Reading an antibody interface against an EthD domain-containing protein

The target is an EthD domain-containing protein from Bacteria, and the sequence shown may be one domain of it. The binder is an antibody Fv, numbered sequentially along each chain as shown. All structures and binding changes here are what a computational model predicts, not what anyone has observed.

Target sequence: MINVSILYPYSATARFDFDYYLQQHMPLASKLLAPALLDMRVEKGISGSQPGSSPNFTALCQLQFESVESFLAAFMPIAGQLQGDIANFTDITPQIQFSEILLG
Starting antibody, heavy and light chains, the first parent sequence: VH: EVQLVQSGAEVKKPGESLKISCQAFGYDFTDHYIEWIRQMPGQGLEWIGLIYPYLDFINYNENFKGQATLSADKSSSTAYLQWSSLKASDTAMYFCARTNQEGGRPTALGYWGQGTMVTVSS VL: DVVMTQTPLSLPVTPGEPASISCTSGQSILDSDGEYLLHWYLQKPGQSPKLLIYKVSNRFSGVPDRFSGSGSGTDFTLKISRVEAEDVGVYFCSQSSYTGSTFGQGTKLEIK

Predicted starting complex, target first:
């Protein structure tokens, strides 16, 4: 089991439209990545660990797949559709990480 | 038409570094793996690694981890192979190549660059 | 690391005669989709390798129909029904994967 993290770095001037993201983009992603996509979680950044600090990330998306290969097989054919939709909710360039799930 | 154009031949000394470019034409550069292969003089083909440029997803041959570095510049549709601390045994022809099919699996290599000859000698 | 073994390593052929090259993998190369990602390339002198056959038996675009591939399990074969002078070069079999592609040692086909 692996996790694909899509991390949207915080910037005071960046745009992130959570309503569009949750109501349009994420349902599109779920449809296009089915049936390989096993779980989906979205988080909105609150703050860093220091009092009053800005979050390190405005938004975090966690996608669970059986393997990195399973993700790539599902994603690469439809990558253009998801990429083409990014400008509709954000001007942030996401950071993407693959992780093995060791606990959870 | 799909075309991969590599940078020109290089002559290097042991200990120097290498950076080879591979510019892609005739397709969406971010949609396909770019793979790197080398061929030592009179020998067979060795797979170095692959990159999926859209995500900078990279896998290396274990034998070349720590020596080879793959990267891509999406704005110029160019993949790069870097090699640190060259040895005489790194004298080889270096190829970039792209898969013959679209999709998420690394399949056969239908399109090859012309090769970049790298000679490492004192 | 999947070892690909070719035989013969040198193949002198009279023009117009058939030729056959074997490729054996050291372990199963059947992927999770039930396919063999087993391919054949020709490298002519001074040139880059060129794809001939992909996924065991599929001819790549522009490859003459005198080239054919077959096999399953760990044993695969490239056949040339009638060798021509332009077929001279080194033939490589290969398996592909996310974690490492490997190539056979090559078979040098020559006109005798």
């Amino acid at each position: 089991m692996i996790n694909v993290s899509i991390l949207y770095p915080y910037s005071a001037t960046a745009r992130f439209d959570f309503d569009y993201y949750l109501q349009q983009h994420m349902p599109l992603a779920s449809k296009l990545l089915a049936p390989a996509l096993l779980d989906m979680r979205v988080e909105k950044g609150i703050s860093g660990s220091q009092p009053g600090s800005s979050p390190n990330f405005t938004a975090l998306c966690q996608l669970q797949f059986e393997s990195v290969e399973s993700f790539l097989a599902a994603f690469m054919p439809i990558a253009g559709q998801l990429q083409g939709d990014i400008a509709n909710f954000t001007d942030i360039t996401p950071q993407i990480q693959f992780s093995e799930i060791l606990l959870g | 038409e799909v075309q991969l154009v590599q940078s020109g031949a290089e002559v290097k000394k042991p200990g120097e570094s290498l950076k080879i470019s591979c510019q892609a034409f005739g397709y969406d550069f971010t949609d396909h793996y770019i793979e790197w292969i080398r061929q030592m003089p009179g020998q067979g083909l060795e797979w170095i690694g692959l990159i999926y440029p859209y995500l900078d997803f990279i896998n290396y041959n274990e034998n070349f981890k720590g020596q080879a570095t793959l990267s891509a510049d999406k704005s110029s549709s160019t993949a790069y192979l870097q090699w640190s601390s060259l040895k005489a045994s790194d004298t080889a022809m270096y190829f970039c190549a792209r898969t013959n099919q679209e999709g998420g699996r690394p399949t056969a290599l239908g399109y090859w660059g012309q090769g970049t000859m790298v000679t490492v000698s004192s | 690391d999947v070892v690909m073994t070719q035989t013969p390593l040198s193949l002198p052929v009279t023009p117009g005669e058939p030729a056959s090259i074997s490729c054996t993998s050291g372990q199963s190369i059947l992927d999770s989709d039930g396919e063999y990602l087993l391919h054949w390339y020709l490298q002519k002198p001074g040139q880059s390798p060129k794809l001939l056959i992909y996924k065991v038996s599929n001819r790549f675009s522009g490859v003459p129909d005198r080239f054919s591939g077959s096999g399953s399990g760990t044993d695969f074969t490239l056949k040339i029904s009638r060798v021509e002078a332009e077929d001279v070069g080194v033939y490589f079999c290969s398996q592909s994967s996310y974690t490492g592609s490997t190539f056979g040692q090559g078979t040098k086909l020559e006109i005798k």

1. Q: Position 52 of the heavy chain lies in CDR-H2. How does the variant with mutation Y52M compare with the parent sequence? A: It underperforms in silico by a wide margin, so Y52 stays. In the parent sequence, Y52 packs against the target's L72, F75 and M76. The model can't place M52 with confidence, so its contacts can't be read. Methionine is greasy but has neither an aromatic ring nor a hydroxyl, and either loss may contribute.

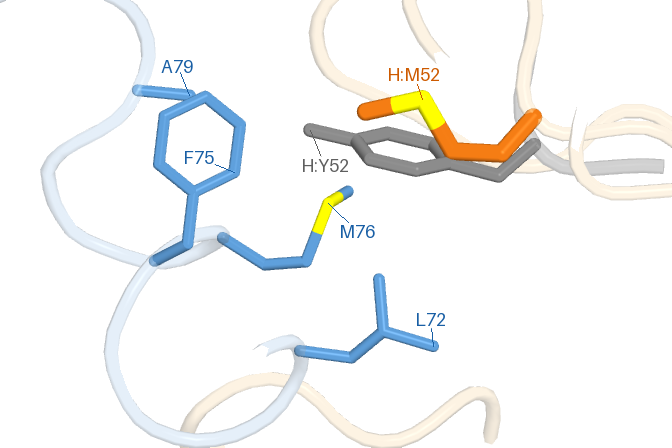
Heavy Y52M near the target's L72, F75, M76 and A79, with the old side chain in gray, the new one in orange and the target's residues in blue. In every panel, a dashed line is a polar contact in that particular model; only those that persist from model to model count as bonds in the text.

2. Q: Heavy Y33 sits in CDR-H1. What happens to predicted binding with the mutation Y33F? A: Predicted affinity holds steady, and the parent sequence is unchanged. Tyrosine and phenylalanine both pack against the target's M76. The two differ only by a hydroxyl, so that group probably contributes little here.

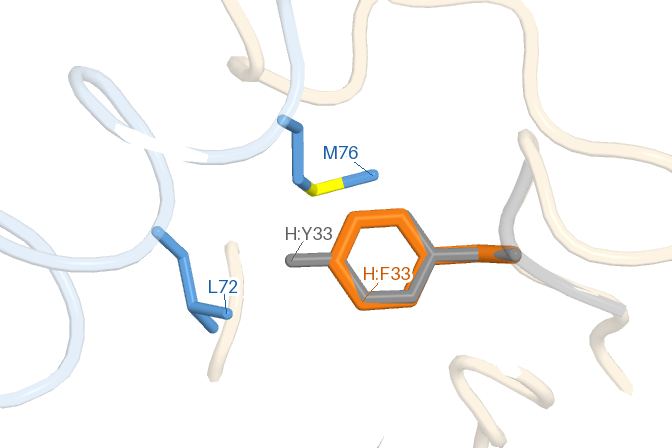
Heavy Y33F beside the target's L72 and M76.

3. Q: Light T99 is in CDR-L3. Where does the mutation T99I leave the variant relative to the parent sequence? A: The variant is predicted to strengthen binding, and I99 enters the parent sequence. T99 only grazes the target's E69, whereas I99 packs against it. Elsewhere, heavy L55 gains packing on the target's I96 and F98, and heavy P106 gains packing on M76. The larger, fully nonpolar side chain may favor this closer fit, though the model doesn't show which contact matters most.

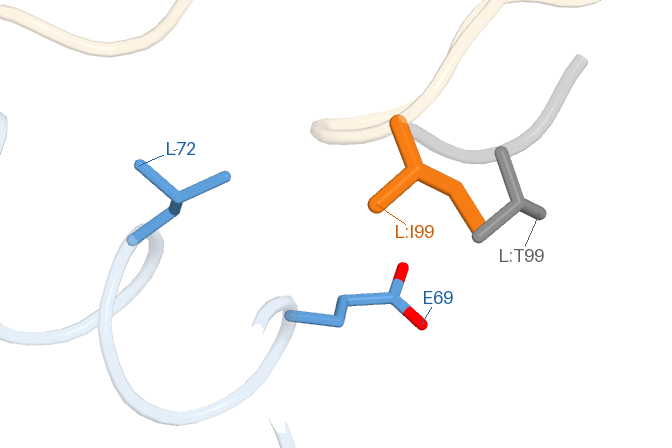
Light T99I near the target's E69 and L72, with the old binder laid onto the new pose.

4. Q: Return to heavy position 33 in CDR-H1, still a tyrosine. How does the mutation Y33I fare? A: Predicted affinity increases, and I33 is carried forward. The listed contact is the same before and after: the side chain packs on the target's M76. Isoleucine is smaller than tyrosine and wholly nonpolar, which may suit methionine better, but the contact alone doesn't prove it.

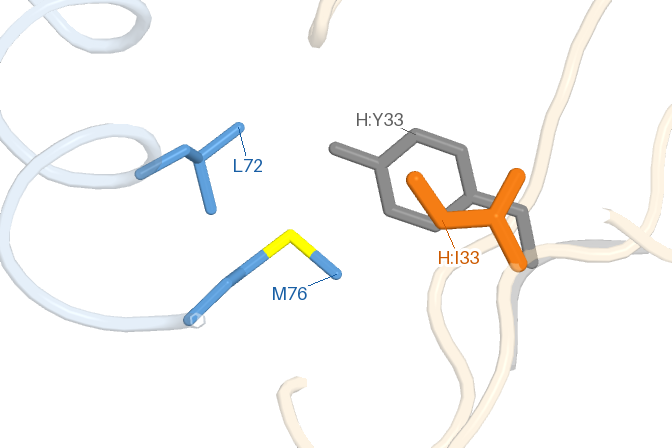
Heavy Y33I beside the target's L72 and M76.

5. Q: Three mutations now arrive together: heavy G103D and A108G, both in CDR-H3, and light D33E in CDR-L1. What does the combined variant do? A: It outperforms the parent sequence in silico, and all three mutations are kept. D103, like G103 before it, just brushes the target's P77. Position 108 has no steady target contact in either form. E33 makes a slight contact with the target's A73 where D33 had none, and light Y98 gains packing on E69. The contacts are too modest to explain the gain, and credit can't be divided among the three.

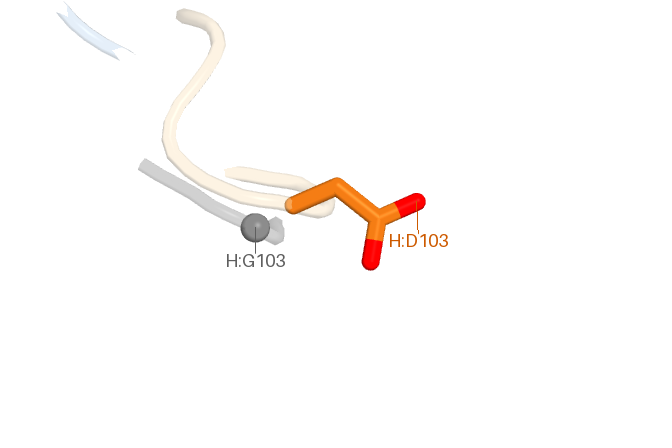
Heavy G103D, with no target residue close enough to be drawn.

6. Q: Light position 33, in CDR-L1, is now a glutamate. What does the mutation E33V do? A: Predicted affinity stays level, so E33 remains. Both side chains touch the target's A73 only lightly. Around them, light S32 gains packing on the target's S70 while light Y98 loses its packing on E69. Replacing a charged side chain with a nonpolar one makes no clear difference, which suggests that the charge isn't critical here.

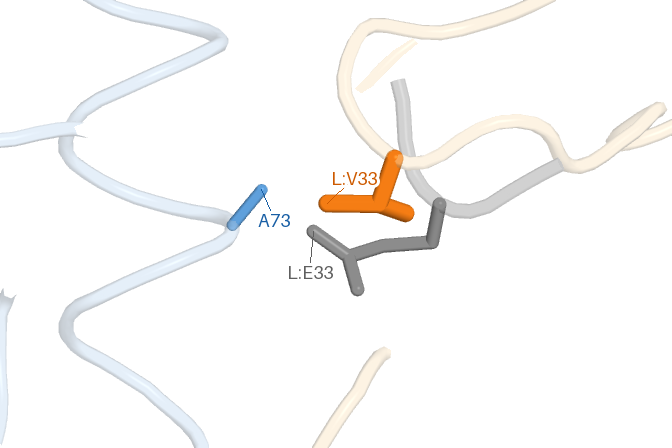
Light E33V beside the target's A73.

7. Q: Heavy Q101 belongs to CDR-H3. How does the mutation Q101F rank against the parent sequence? A: The variant is predicted to weaken binding, and Q101 stays. Q101 has only a slight contact with the target's M76, yet F101 packs on it firmly, and heavy L55 also gains packing on I96. These added contacts don't explain the decline. The bulk of phenylalanine may carry a cost that a contact list misses.

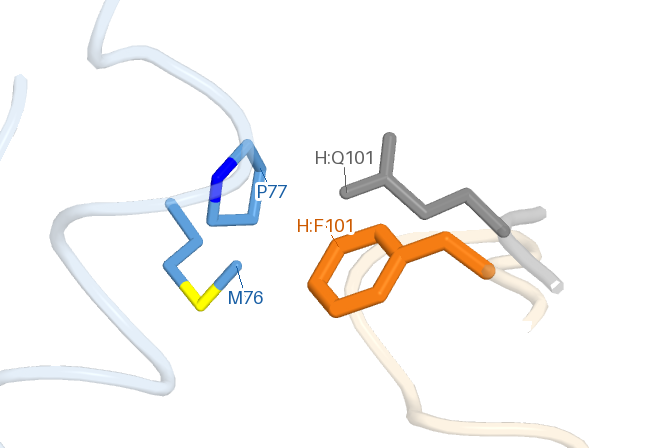
Heavy Q101F near the target's M76 and P77.

8. Q: Heavy Y52 in CDR-H2 is tested again, this time with Y52F. What is the result? A: Predicted affinity decreases, and the tyrosine is retained. Y52 packs on the target's L72, F75 and M76, but F52 keeps only L72 and M76. Heavy Y54 gains a hydrogen bond to Q83, without rescuing the variant. Since the mutation removes just a hydroxyl, that polar group appears to matter at position 52.

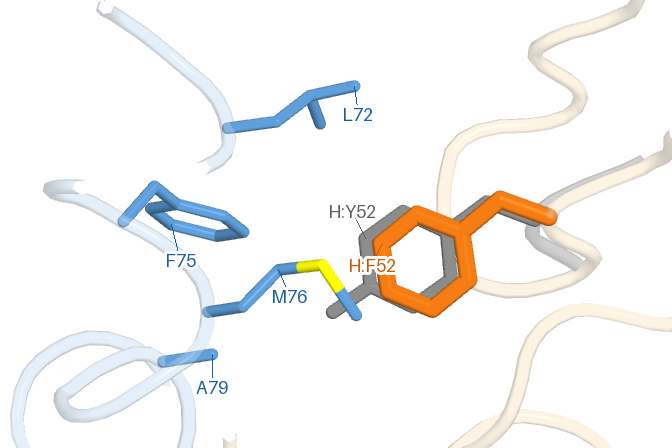
Heavy Y52F near the target's L72, F75, M76 and A79.

9. Q: Two residues along CDR-H2 is heavy Y54. What does the same kind of mutation, Y54F, do there? A: The variant performs on par with the parent sequence, which keeps Y54. The tyrosine packs on the target's F75 and Q83, and F54 keeps both while adding A79. An aromatic ring seems sufficient here, with no clear need for the hydroxyl.

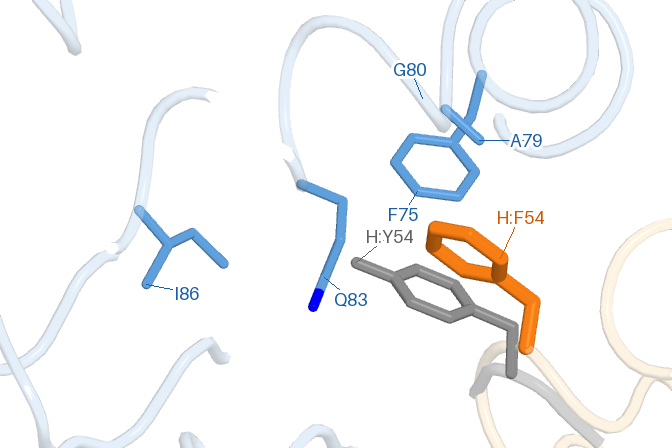
Heavy Y54F near the target's F75, A79, G80, Q83 and I86.

10. Q: Light S32 is in CDR-L1. How does the mutation S32N affect the prediction? A: There is no real change, and S32 stays. Neither serine nor asparagine has a steady contact with the target. Swapping one uncharged polar side chain for another would be expected to matter little at such a position.

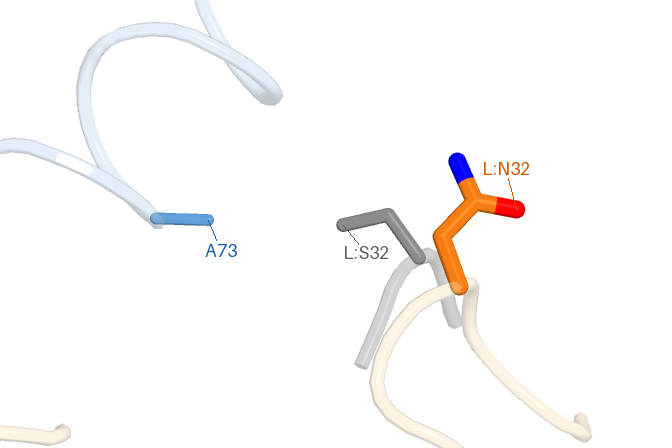
Light S32N, with the target's A73 drawn nearby.

11. Q: Light position 99, in CDR-L3, now holds isoleucine. What follows from the mutation I99S? A: The variant underperforms in silico, and I99 is kept. I99 packs on the target's V68 and E69, while S99 hydrogen-bonds to E69 and loses V68. In CDR-H3, heavy D103 gains packing on P77, but heavy P106 gives up M76. A small polar side chain probably can't replace the nonpolar contact with V68, even with a new hydrogen bond.

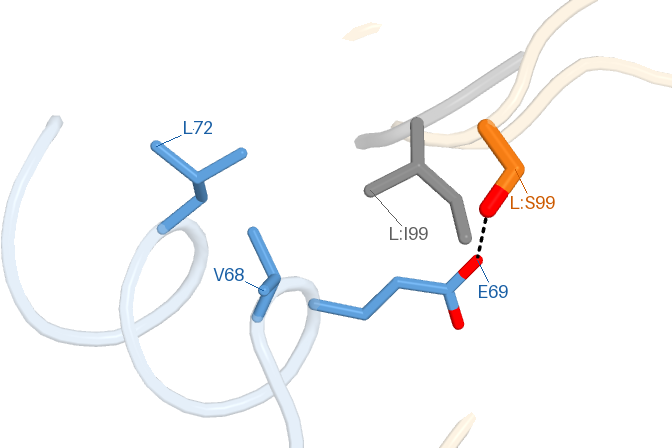
Light I99S near the target's V68, E69 and L72.

12. Q: Also in CDR-L3 is light S97. Where does the mutation S97N place the variant? A: It is level with the parent sequence, so S97 remains. Both side chains make only a slight contact with the target's E69. The larger asparagine offers more polar surface, but it appears to gain nothing from it.

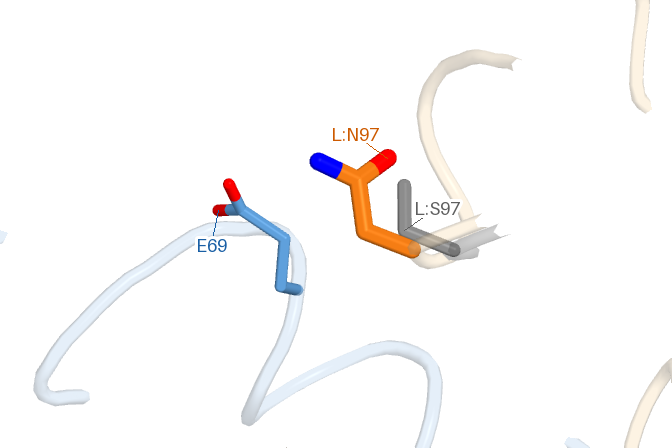
Light S97N beside the target's E69.

13. Q: Heavy G104 is in CDR-H3. What does the mutation G104W do to predicted binding? A: It weakens it, and the glycine stays. G104 lightly touches the target's M76 and P77, and W104 packs on both. The side chain of heavy Y54 also gains packing on A79 and a hydrogen bond to that residue's backbone. In exchange, heavy R105 loses P77 and heavy P106 loses M76. The bulky tryptophan may be displacing its neighbors' contacts.

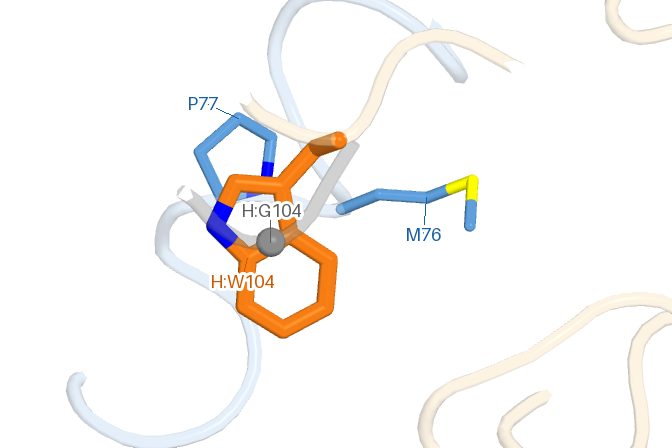
Heavy G104W near the target's M76 and P77.

14. Q: Heavy position 33, in CDR-H1, is currently isoleucine. How does the mutation I33S compare? A: Predicted affinity decreases, and I33 stays in the parent sequence. The isoleucine packs on the target's M76, while S33 hardly reaches it. Serine is both smaller and more polar, so a weaker contact with this greasy residue is a likely reason.

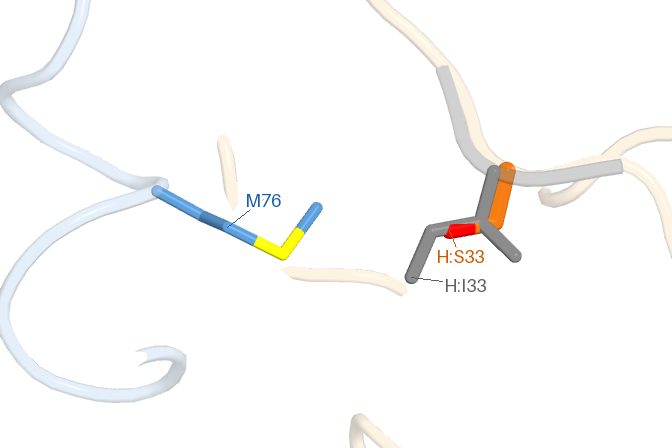
Heavy I33S beside the target's M76.

15. Q: Light Y98 is in CDR-L3. What does the mutation Y98H bring? A: A large predicted loss of affinity, so Y98 is retained. The tyrosine packs on the target's E69, L72, A73 and M76, but H98 makes only a slight contact with E69. Heavy R105 also loses P77. Heavy Y54 gains packing on A79 and a hydrogen bond to Q83, and the backbone of light I99 gains one to E69, yet none of this compensates. Histidine is smaller and more polar than tyrosine, which probably suits this largely nonpolar surface less well.

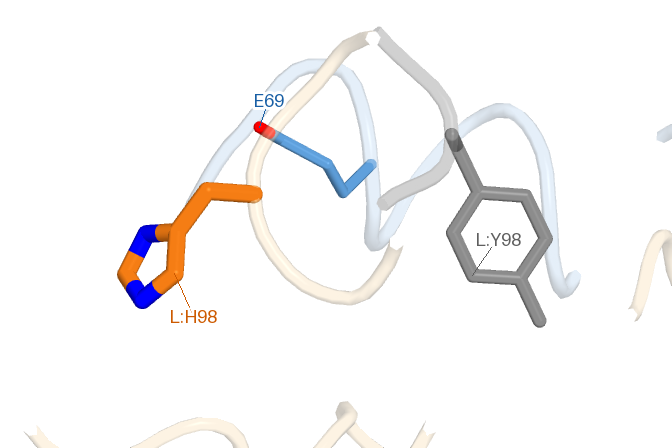
Light Y98H beside the target's E69, with the old binder laid onto the new pose.

16. Q: Another set of three is made at once: heavy Y52R in CDR-H2, heavy R105H in CDR-H3 and light Y98V in CDR-L3. How does this variant rank? A: Far below the parent sequence in silico, so none of the three is adopted. Beforehand, Y52 packs on the target's L72, F75 and M76, R105 on P77, and Y98 on E69, L72, A73 and M76. Afterwards, the model can't position any of the new side chains reliably. Losing two tyrosines at once may be costly, but the share due to each mutation is unknown.

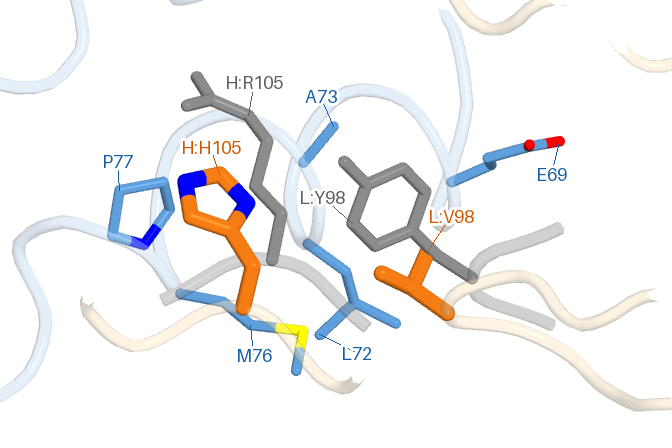
Light Y98V and heavy R105H near the target's E69, L72, A73, M76 and P77.

17. Q: What if heavy Y52 in CDR-H2 gives way to a larger aromatic, through the mutation Y52W? A: The variant is predicted to bind less well, and Y52 stays. W52 packs on the same target residues as tyrosine, L72, F75 and M76, and heavy Y54 gains A79. The contacts therefore don't account for the drop. Tryptophan is bulkier and lacks tyrosine's hydroxyl, and either difference could be responsible.

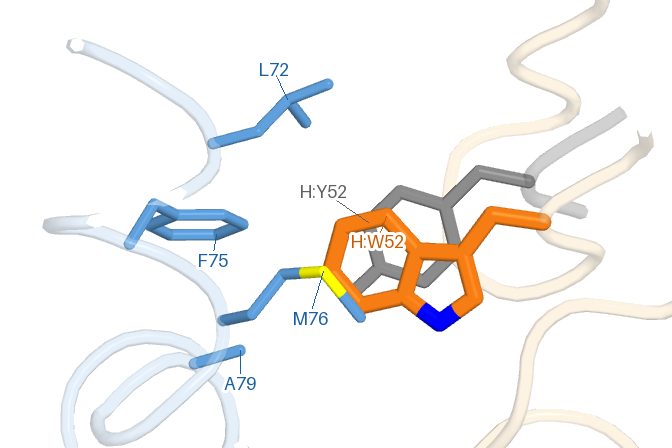
Heavy Y52W near the target's L72, F75, M76 and A79.

18. Q: Light Y36 is in CDR-L1. What does the mutation Y36T change? A: Nothing appreciable in predicted affinity, and Y36 stays. Neither side chain has a steady contact with the target, so even a large cut in size seems to be tolerated.

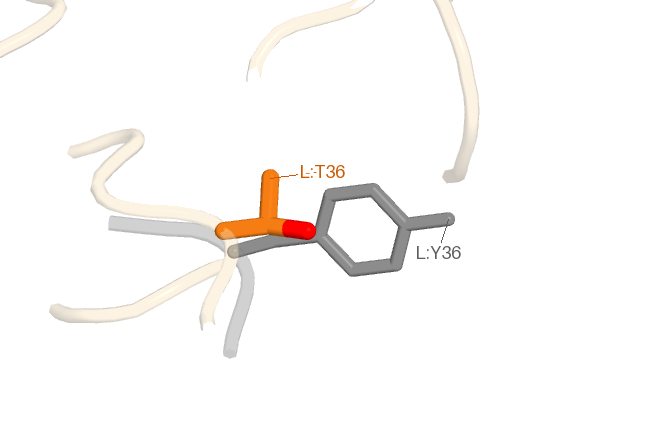
Light Y36T, with no target residue close enough to be drawn.

The best design overall is the parent sequence left by the fifth variant, with heavy I33, D103 and G108 and light E33 and I99: VH: EVQLVQSGAEVKKPGESLKISCQAFGYDFTDHIIEWIRQMPGQGLEWIGLIYPYLDFINYNENFKGQATLSADKSSSTAYLQWSSLKASDTAMYFCARTNQEDGRPTGLGYWGQGTMVTVSS VL: DVVMTQTPLSLPVTPGEPASISCTSGQSILDSEGEYLLHWYLQKPGQSPKLLIYKVSNRFSGVPDRFSGSGSGTDFTLKISRVEAEDVGVYFCSQSSYIGSTFGQGTKLEIK

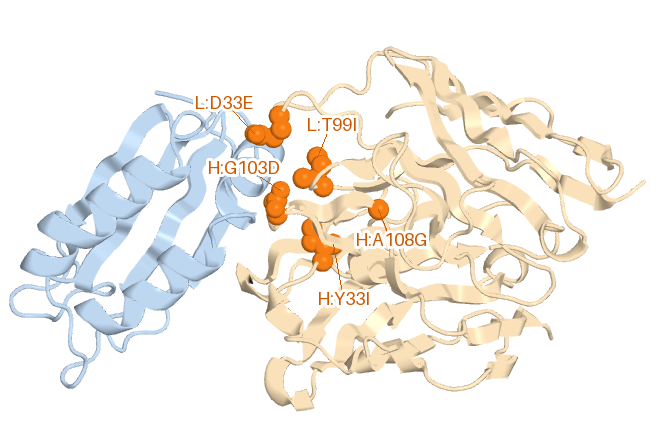
The whole final complex, with the target in pale blue, the binder in pale orange and the side chains that differ from the start as orange spheres.

Its predicted affinity is far better than the starting antibody's.

What does this target want from a binder? The predictions favor a mostly nonpolar surface that meets the target's V68, L72, F75 and M76, with E69 and Q83 at its edges. Heavy Y52 is central: methionine, phenylalanine and tryptophan all rank lower there, so keep the whole tyrosine. Light Y98 also looks important. Histidine is much worse, while valine was tried only alongside other mutations.

Heavy position 33 favors isoleucine over tyrosine or phenylalanine, and serine weakens it. Light position 99 likewise favors isoleucine over threonine or serine. Heavy position 54 accepts tyrosine or phenylalanine. Heavy L55, F57 and P106 supply further nonpolar packing in the model, but no mutation tests them.

The predictions advise against large aromatics at heavy positions 101 and 104, even where they add contacts: more contact isn't always better binding. Light positions 32, 36 and 97 tolerate the changes tried, and light 33 accepts glutamate or valine. The benefit of heavy D103 and G108 with light E33 belongs to the trio, and its source remains open.